Fitting a minibinder to a Clostridium DUF6916 protein

This site on a DUF6916 domain-containing protein from Clostridium mixes greasy side chains with charges and exposed backbone, much of it in loops. A binder must cover the nonpolar parts without stranding polar groups that would otherwise bond to water.

Target: MLGAFTNKTFSVGDIFKVSDDEENFFEIVLVKVSEGKYKMSNAKRDPFTLIFKRKKDIFINQGTYKIEQEKVGIFHIFMTPMLPLDGDQEAYYYQACFS

Starting binder, 83 residues: MSEEELEEKMFKEQSFATLLLNALEFLDDNQPKQAKKYFKNIVKRYSSKTIRKEFEKFSEENDIPVEDLFEAQDEVLSKLENQ

Computed backbone of the complex, before any changes:
């Protein structure tokens, strides 16, 4: 399933429901889809990165999470916290890289 | 946990490749202050030998002259030190 996703699968504003192994879940919002300029391994597709944010009520640690998303259903992605875009100190930011 | 502690944890858990990718992406987005934080963590955590090895690997994977990576790091760390 992840291999079929492209930079056109998702749109800014799309909501992703993230759950951990303990059935806690929370929503993050997609704020940027960037076509990757950089590869990290042999690419099976053009690389791209999804950048998400959420208010500072909970911090999501780096890890692999089960995602539920209305367009594509359920999948697992590795998410990494990152510094905020444009110095937005009101939210936590996360990235998922596809390649 | 304070915001500084969360930031330190975030950097500590990221691989060299992730730190470098984020540094370059923030530079490309004209956010050198954020790029500086990623490069500072690279030079803090890794030896010059390791940095060269990893920059060479990234250079080959992306067809980017390795010299451009060192120049980006040096410009960001040197330029923003005076601000």
């Amino acid at each position: 399933m992840l291999g079929a996703f492209t930079n056109k699968t998702f749109s800014v504003g799309d909501i992703f429901k993230v759950s951990d192994d303990e059935e806690n879940f929370f929503e993050i919002v997609l704020v940027k889809v960037s076509e990757g300029k950089y590869k990290m391994s042999n690419a099976k597709r053009d690389p791209f990165t999804l950048i998400f944010k959420r208010k500072k009520d909970i911090f999501i640690n780096q890890g692999t999470y089960k995602i539920e998303q209305e367009k594509v259903g359920i999948f697992h992605i590795f998410m990494t916290p990152m510094l905020p875009l444009d110095g937005d100190q009101e939210a936590y930011y996360y990235q998922a890289c596809f390649s | 946990m304070s915001e500084e502690e969360l930031e330190e944890k975030m950097f500590k858990e990221q691989s060299f490749a992730t730190l470098l990718l984020n540094a370059l992406e923030f530079l490309d987005d004209n956010q050198p202050k954020q790029a500086k934080k990623y490069f500072k963590n690279i030079v803090k955590r890794y030896s010059s030998k390791t940095i060269r090895k990893e920059f060479e690997k990234f250079s080959e994977e992306n067809d980017i002259p390795v010299e451009d990576l060192f120049e980006a790091q040096d410009e960001v760390l040197s330029k923003l030190e005076n601000q």

All structures and shifts in binding here are predictions, not measurements. Each mutant makes two changes to the reference, the best binder so far, and replaces it only by coming out ahead.

1. Q: Binder K9 hydrogen-bonds to target N61, and binder Q31 to the backbone of target D86. What do K9→I and Q31→S do?

A: Computed binding goes down. I9 only grazes the target and S31 has no lasting contact. Isoleucine's side chain cannot hydrogen-bond and serine is probably too short, so either lost bond may matter.

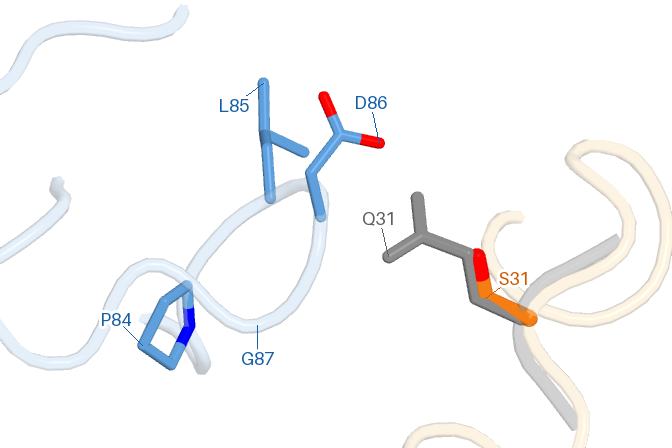
Q31→S beside target P84, L85, D86 and G87, with the old side chain gray, the new one orange and target residues blue. Each close-up shows one of several predicted models, with close polar atoms joined by dashes; a bond that most other predictions lack is treated as absent in the text.

2. Q: Binder E7 rests on target L83, while binder Q14 touches target T80 and bonds to the P81 backbone. How do E7→P and Q14→E fare?

A: The mutant comes out far behind in the prediction. P7 loses its contact and E14 barely reaches the target. Proline may disrupt helix 1, and glutamate cannot donate a hydrogen bond as glutamine does.

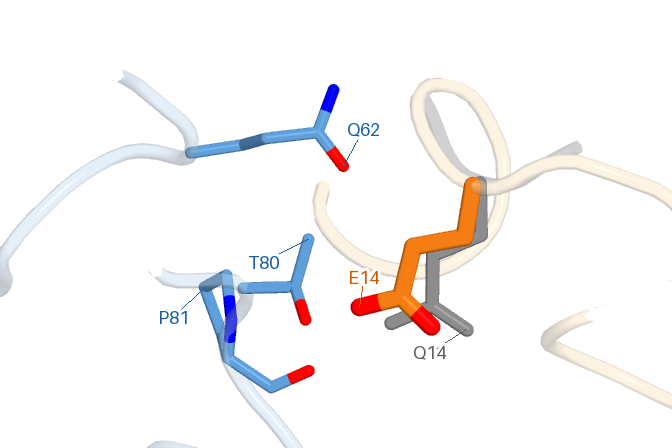
Q14→E with target Q62, T80 and P81.

3. Q: Binder K9 and D28 hydrogen-bond to target N61 and Y38, respectively. What follows from K9→S with D28→I?

A: The mutant is predicted to bind more weakly. S9 makes no stable contact, I28 lies against target K37, and other contacts with target Y38, K39 and M40 disappear. The new packing seems a poor trade for these losses.

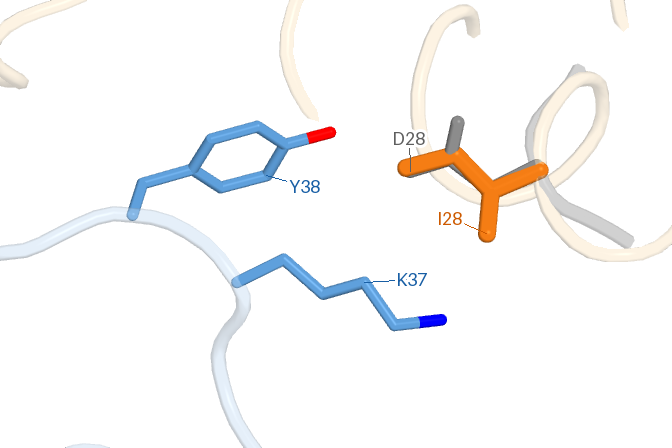
D28→I with target K37 and Y38.

4. Q: Binder L6 sits against target F59 and Y92, and binder D28 bonds to target Y38. What about L6→R and D28→P?

A: Computed binding goes down sharply. R6 keeps both aromatic contacts and adds a hydrogen bond to target Y92, while P28 meets target K37. Proline lacks the backbone NH that helices use, so distortion of helix 2 is a plausible cause.

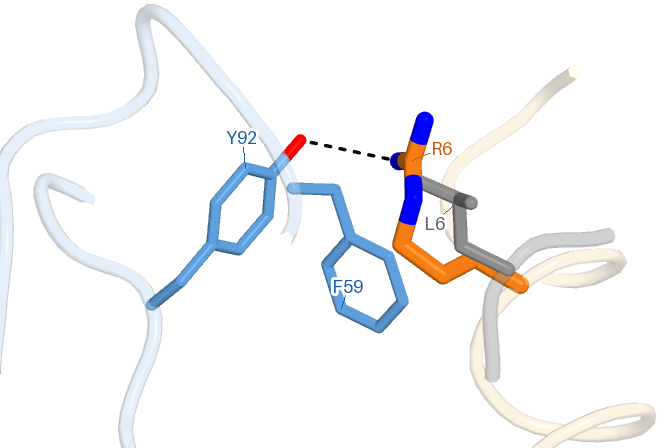
L6→R with target F59 and Y92.

5. Q: Binder L21 contacts target M40, and binder N62 touches target Y38 and bonds to the K39 backbone. How does L21→Q plus N62→Q compare?

A: It scores below the reference in predicted binding. Q21 just brushes target T49 and C97, and Q62 of the binder has no lasting partner. The first change removes a greasy contact, and the second probably overshoots the backbone bond.

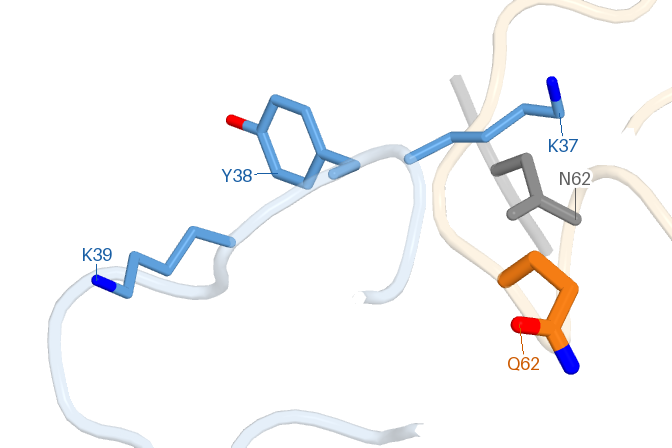
N62→Q with target K37, Y38 and K39.

6. Q: Binder Q14 meets target T80 and P81, and binder D28 bonds to target Y38. What happens with Q14→W and D28→Y?

A: The mutant is expected to be a much weaker binder. No reliable bound arrangement emerges, so crowding by the large rings is only a guess.

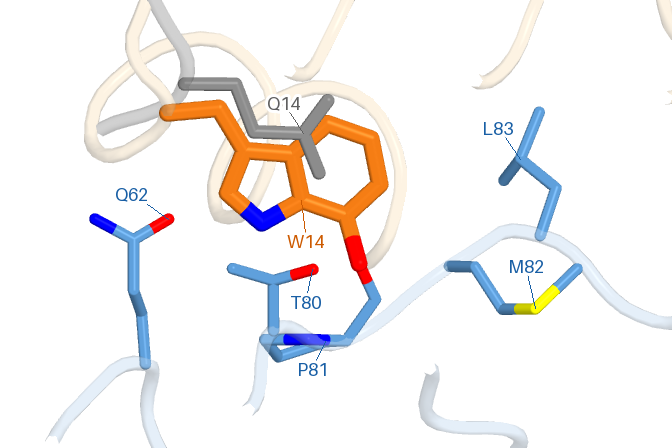
Q14→W with target Q62, T80, P81, M82 and L83.

7. Q: Binder E3 forms a salt bridge with target K56, and the backbone of binder E13 bonds to target Q62. What do E3→Q and E13→Q bring?

A: Predicted binding is about level, and neither change is kept. Q3 gives up the salt bridge, while Q13 adds hydrogen bonds to target N61 and the Q62 backbone. A loss and a gain may cancel.

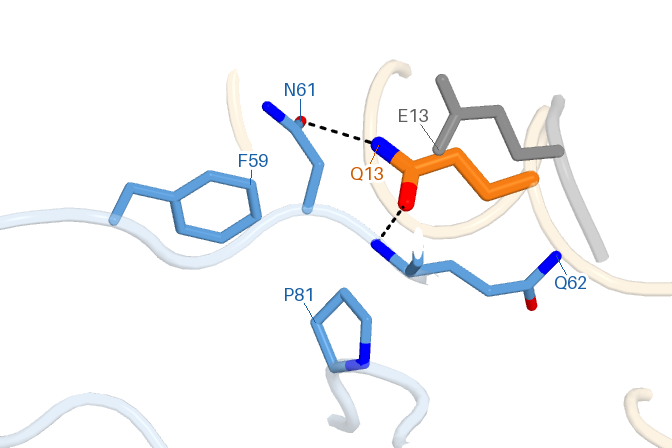
E13→Q with target F59, N61, Q62 and P81.

8. Q: Binder Q14 contacts target T80 and P81, and binder L24 leans on target Y38. Where do Q14→V and L24→W leave things?

A: The mutant roughly ties the reference in the prediction. V14 hardly touches the target. W24 packs and hydrogen-bonds with target Y38, but binder D28 loses its bond there. The contacts of Q14 look replaceable.

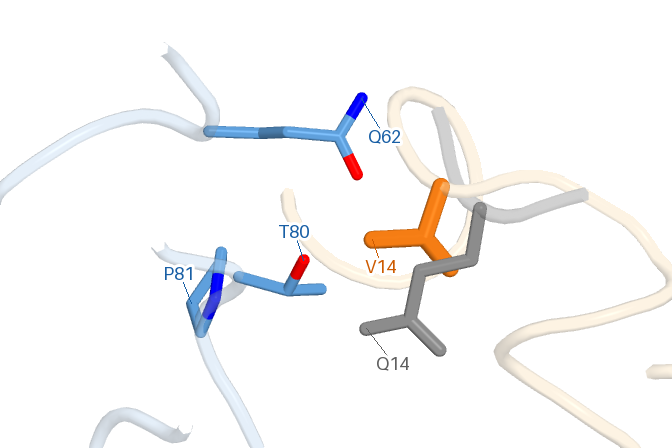
Q14→V with target Q62, T80 and P81.

9. Q: Binder F26 covers target M82, L83 and L85, while binder Q34 touches target L83 and bonds to the P84 backbone. What comes of F26→H and Q34→K?

A: Computed binding goes down steeply, and the binder cannot be placed with confidence. A more polar ring and a new charge may both be ill suited to this greasy loop.

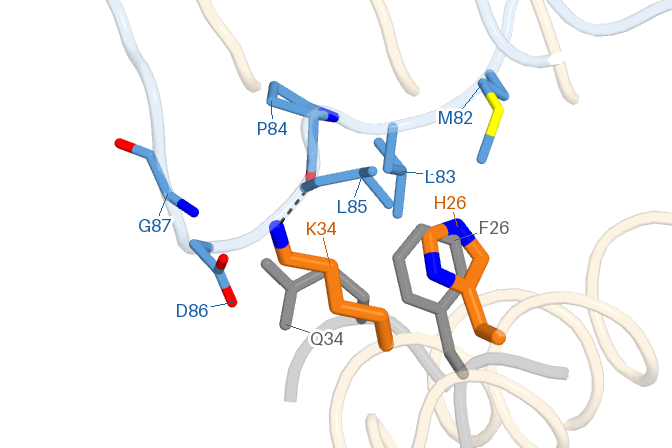
F26→H and Q34→K with the target loop from M82 to G87.

10. Q: Binder M10 lies across target P81, M82 and L83, and binder F58 against target Y38. How do M10→A and F58→E perform?

A: The mutant comes out behind in the prediction. A10 still meets target P81 and M82 but misses L83, and E58 makes no steady contact. Both changes remove nonpolar surface, a likely cost.

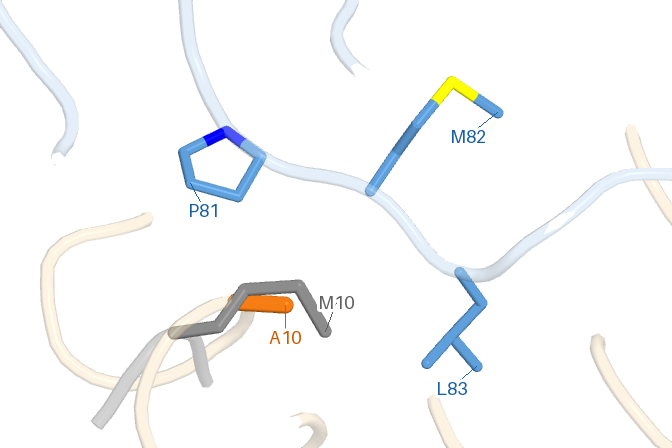
M10→A with target P81, M82 and L83.

11. Q: Binder K9 bonds to target N61, and binder Q34 meets target L83 and P84. What is the effect of K9→A with Q34→R?

A: The mutant is predicted to bind far more weakly, with no trustworthy pose. As in mutant 9, position 34 gains a long, positive side chain, which may not suit it, though the other change could contribute each time.

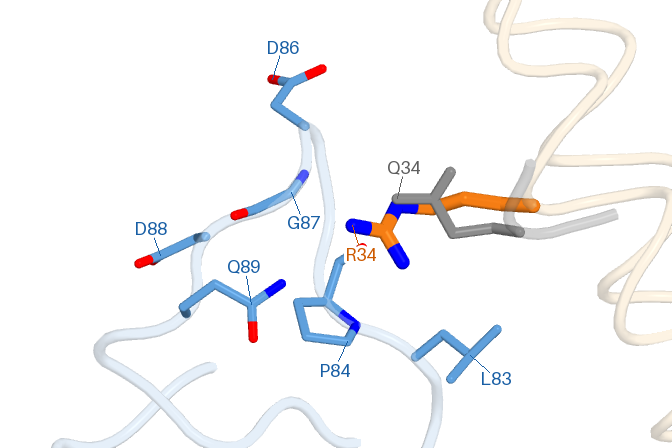
Q34→R with target L83, P84, D86, G87, D88 and Q89.

12. Q: Binder L21 contacts target M40, and binder E61 skims target K39 and M40. What do L21→F and E61→I do?

A: Computed binding goes up, and this mutant becomes the reference. F21 spans target Y38, M40 and C97, and I61 settles against target K39 and S41. Both probably bury more surface, and the credit cannot be divided.

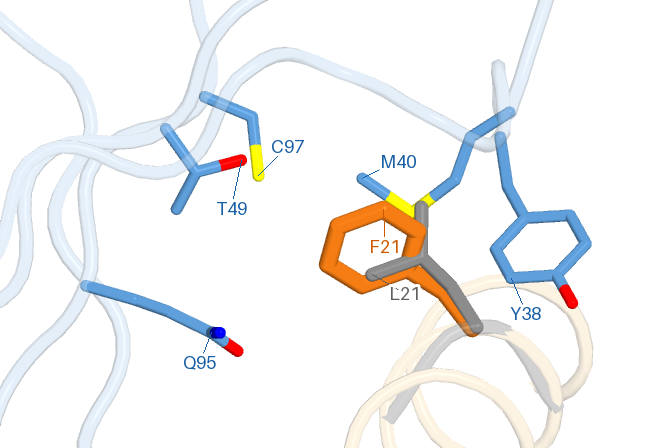
L21→F with target Y38, M40, T49, Q95 and C97.

13. Q: Binder N22 bonds to target Q95, and binder F26 covers target M82 through L85. How do N22→D and F26→Y turn out?

A: The mutant scores far below the reference in predicted binding. D22 keeps its bond, and Y26 leaves target P84 but bonds to the L83 backbone. These contacts hardly explain so large a drop; burying a charge or a hydroxyl may be costly.

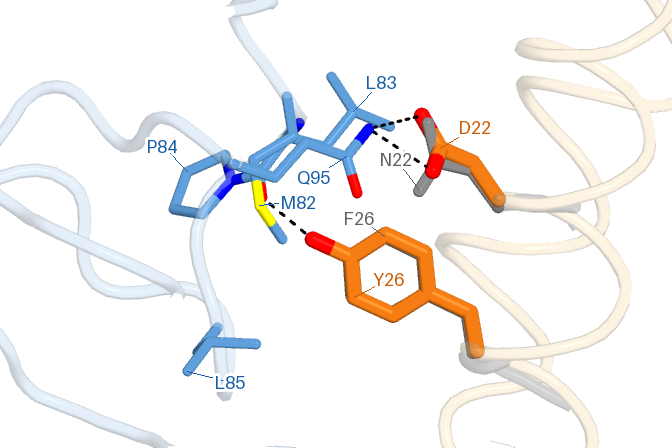
F26→Y and N22→D with target M82, L83, P84, L85 and Q95.

14. Q: Binder F21 touches target Y38, M40 and C97, and binder F58 also meets target Y38. What follows from F21→K and F58→Y?

A: The mutant is expected to be a weaker binder. K21 bonds to target T49 and Q95 and still touches C97, but Y58 has no stable contact. The new bonds apparently fail to repay the lost packing on target Y38 and M40.

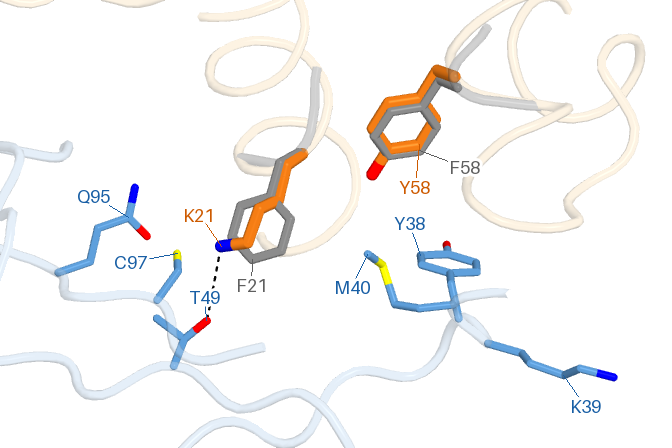
F21→K and F58→Y with target Y38, K39, M40, T49, Q95 and C97.

15. Q: Binder Q14 meets target T80 and P81, and binder I64 rests on target Y38. What about Q14→S and I64→L?

A: Computed binding hardly moves, so the reference stays. S14 only grazes target Q62, and L64 preserves the packing. Again the glutamine seems dispensable.

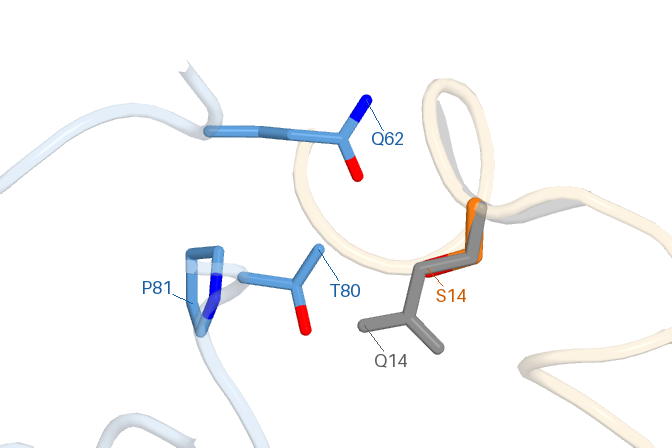
Q14→S with target Q62, T80 and P81.

16. Q: Binder E25 bonds to target S34 and touches Y38, while binder N62 meets target Y38 and K39, bonding to the latter's backbone. How do E25→W and N62→W fare?

A: The mutant comes out behind in the prediction. W25 reaches target K32, S34, I51, M82 and L85, and W62 packs on target Y38, K39 and M40 without the backbone bond. Binder F21 loses target Y38 and M40, suggesting that the bulk displaces useful packing.

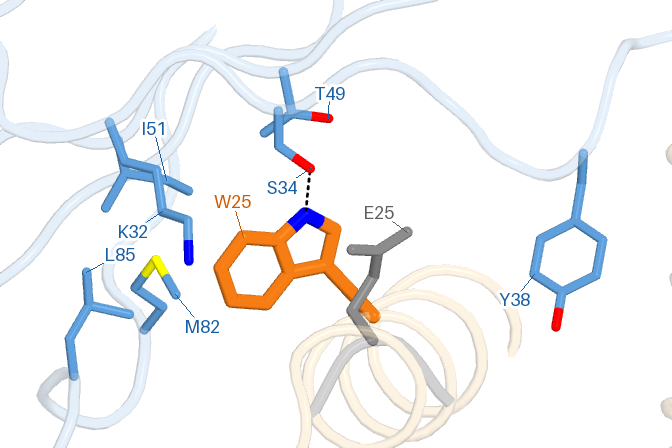
E25→W with target K32, S34, Y38, T49, I51, M82 and L85.

17. Q: The backbone of binder E13 bonds to target Q62, and binder Q14 contacts target T80 and P81. What do E13→Q and Q14→A give?

A: The mutant is predicted to bind more tightly and becomes the reference. Q13 adds bonds to target N61 and the Q62 backbone, while A14 barely meets the target. Those bonds, offset in mutant 7 perhaps by the lost salt bridge, may now pay off, though alanine could also help.

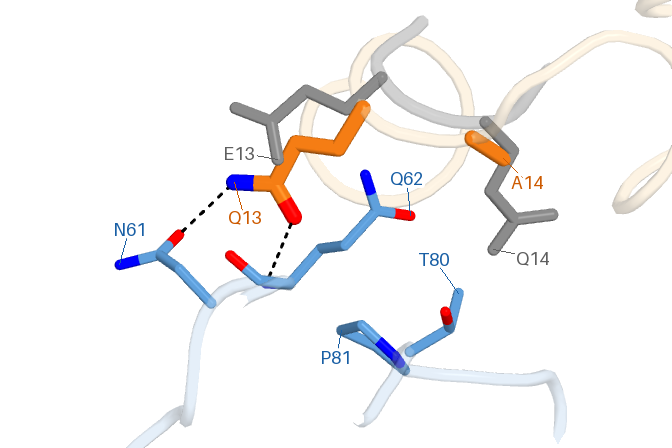
E13→Q and Q14→A with target N61, Q62, T80 and P81.

18. Q: Binder Q13 bonds to target N61 and Q62, and binder Y38 packs on target L83 and bonds to its backbone. What happens with Q13→A and Y38→K?

A: Computed binding goes down greatly, and no dependable pose is found. Removing side-chain hydrogen bonds at two places, along with an aromatic ring, may be responsible.

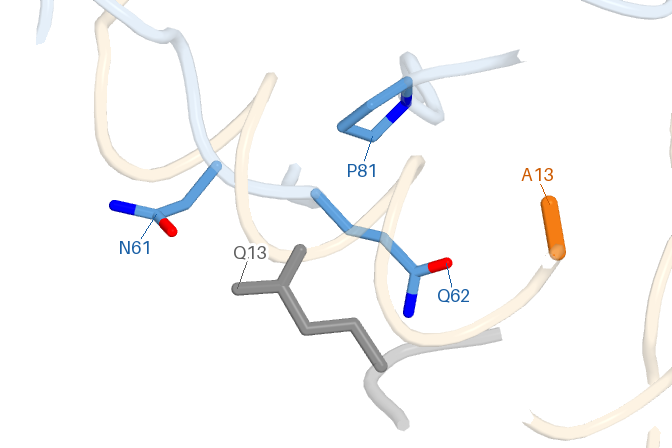
Q13→A, overlaid on the reference's pose, with target N61, Q62 and P81.

The best design overall is mutant 17, carrying E13→Q, Q14→A, L21→F and E61→I. It comes out far ahead of the start in the prediction, with a confidently modelled interface.

Final binder: MSEEELEEKMFKQASFATLLFNALEFLDDNQPKQAKKYFKNIVKRYSSKTIRKEFEKFSEINDIPVEDLFEAQDEVLSKLENQ

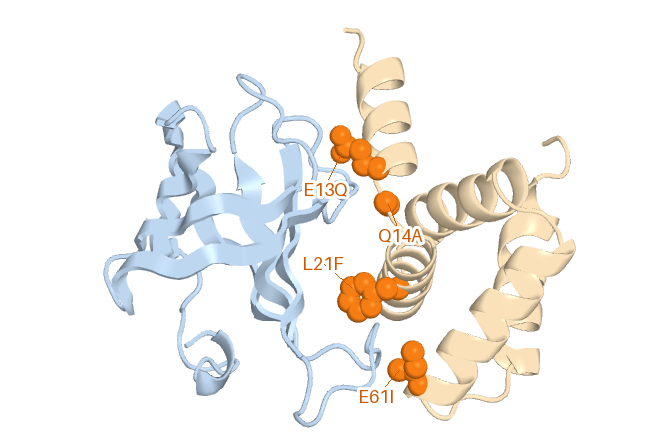
The final complex, with the target pale blue, the binder pale orange and side chains that differ from the start as orange spheres.

What does this target want? Because changes came in pairs, single-position preferences are inferences. The predictions favor nonpolar cover for two patches: binder M10, F26 and Y38 around target P81 to L85, and binder F21, F58 and I61 around target Y38 to S41. They also favor well-placed polar partners: binder K9 and Q13 at target N61 and Q62, binder D28 and N62 at target Y38 and K39, and glutamines at binder 31 and 34 beside the loop bearing target L83. Binder position 14 can be small. The predictions argue against helix prolines, polar replacements at binder 21, 26 or 58, positive charge at 34, and added bulk that displaces existing packing.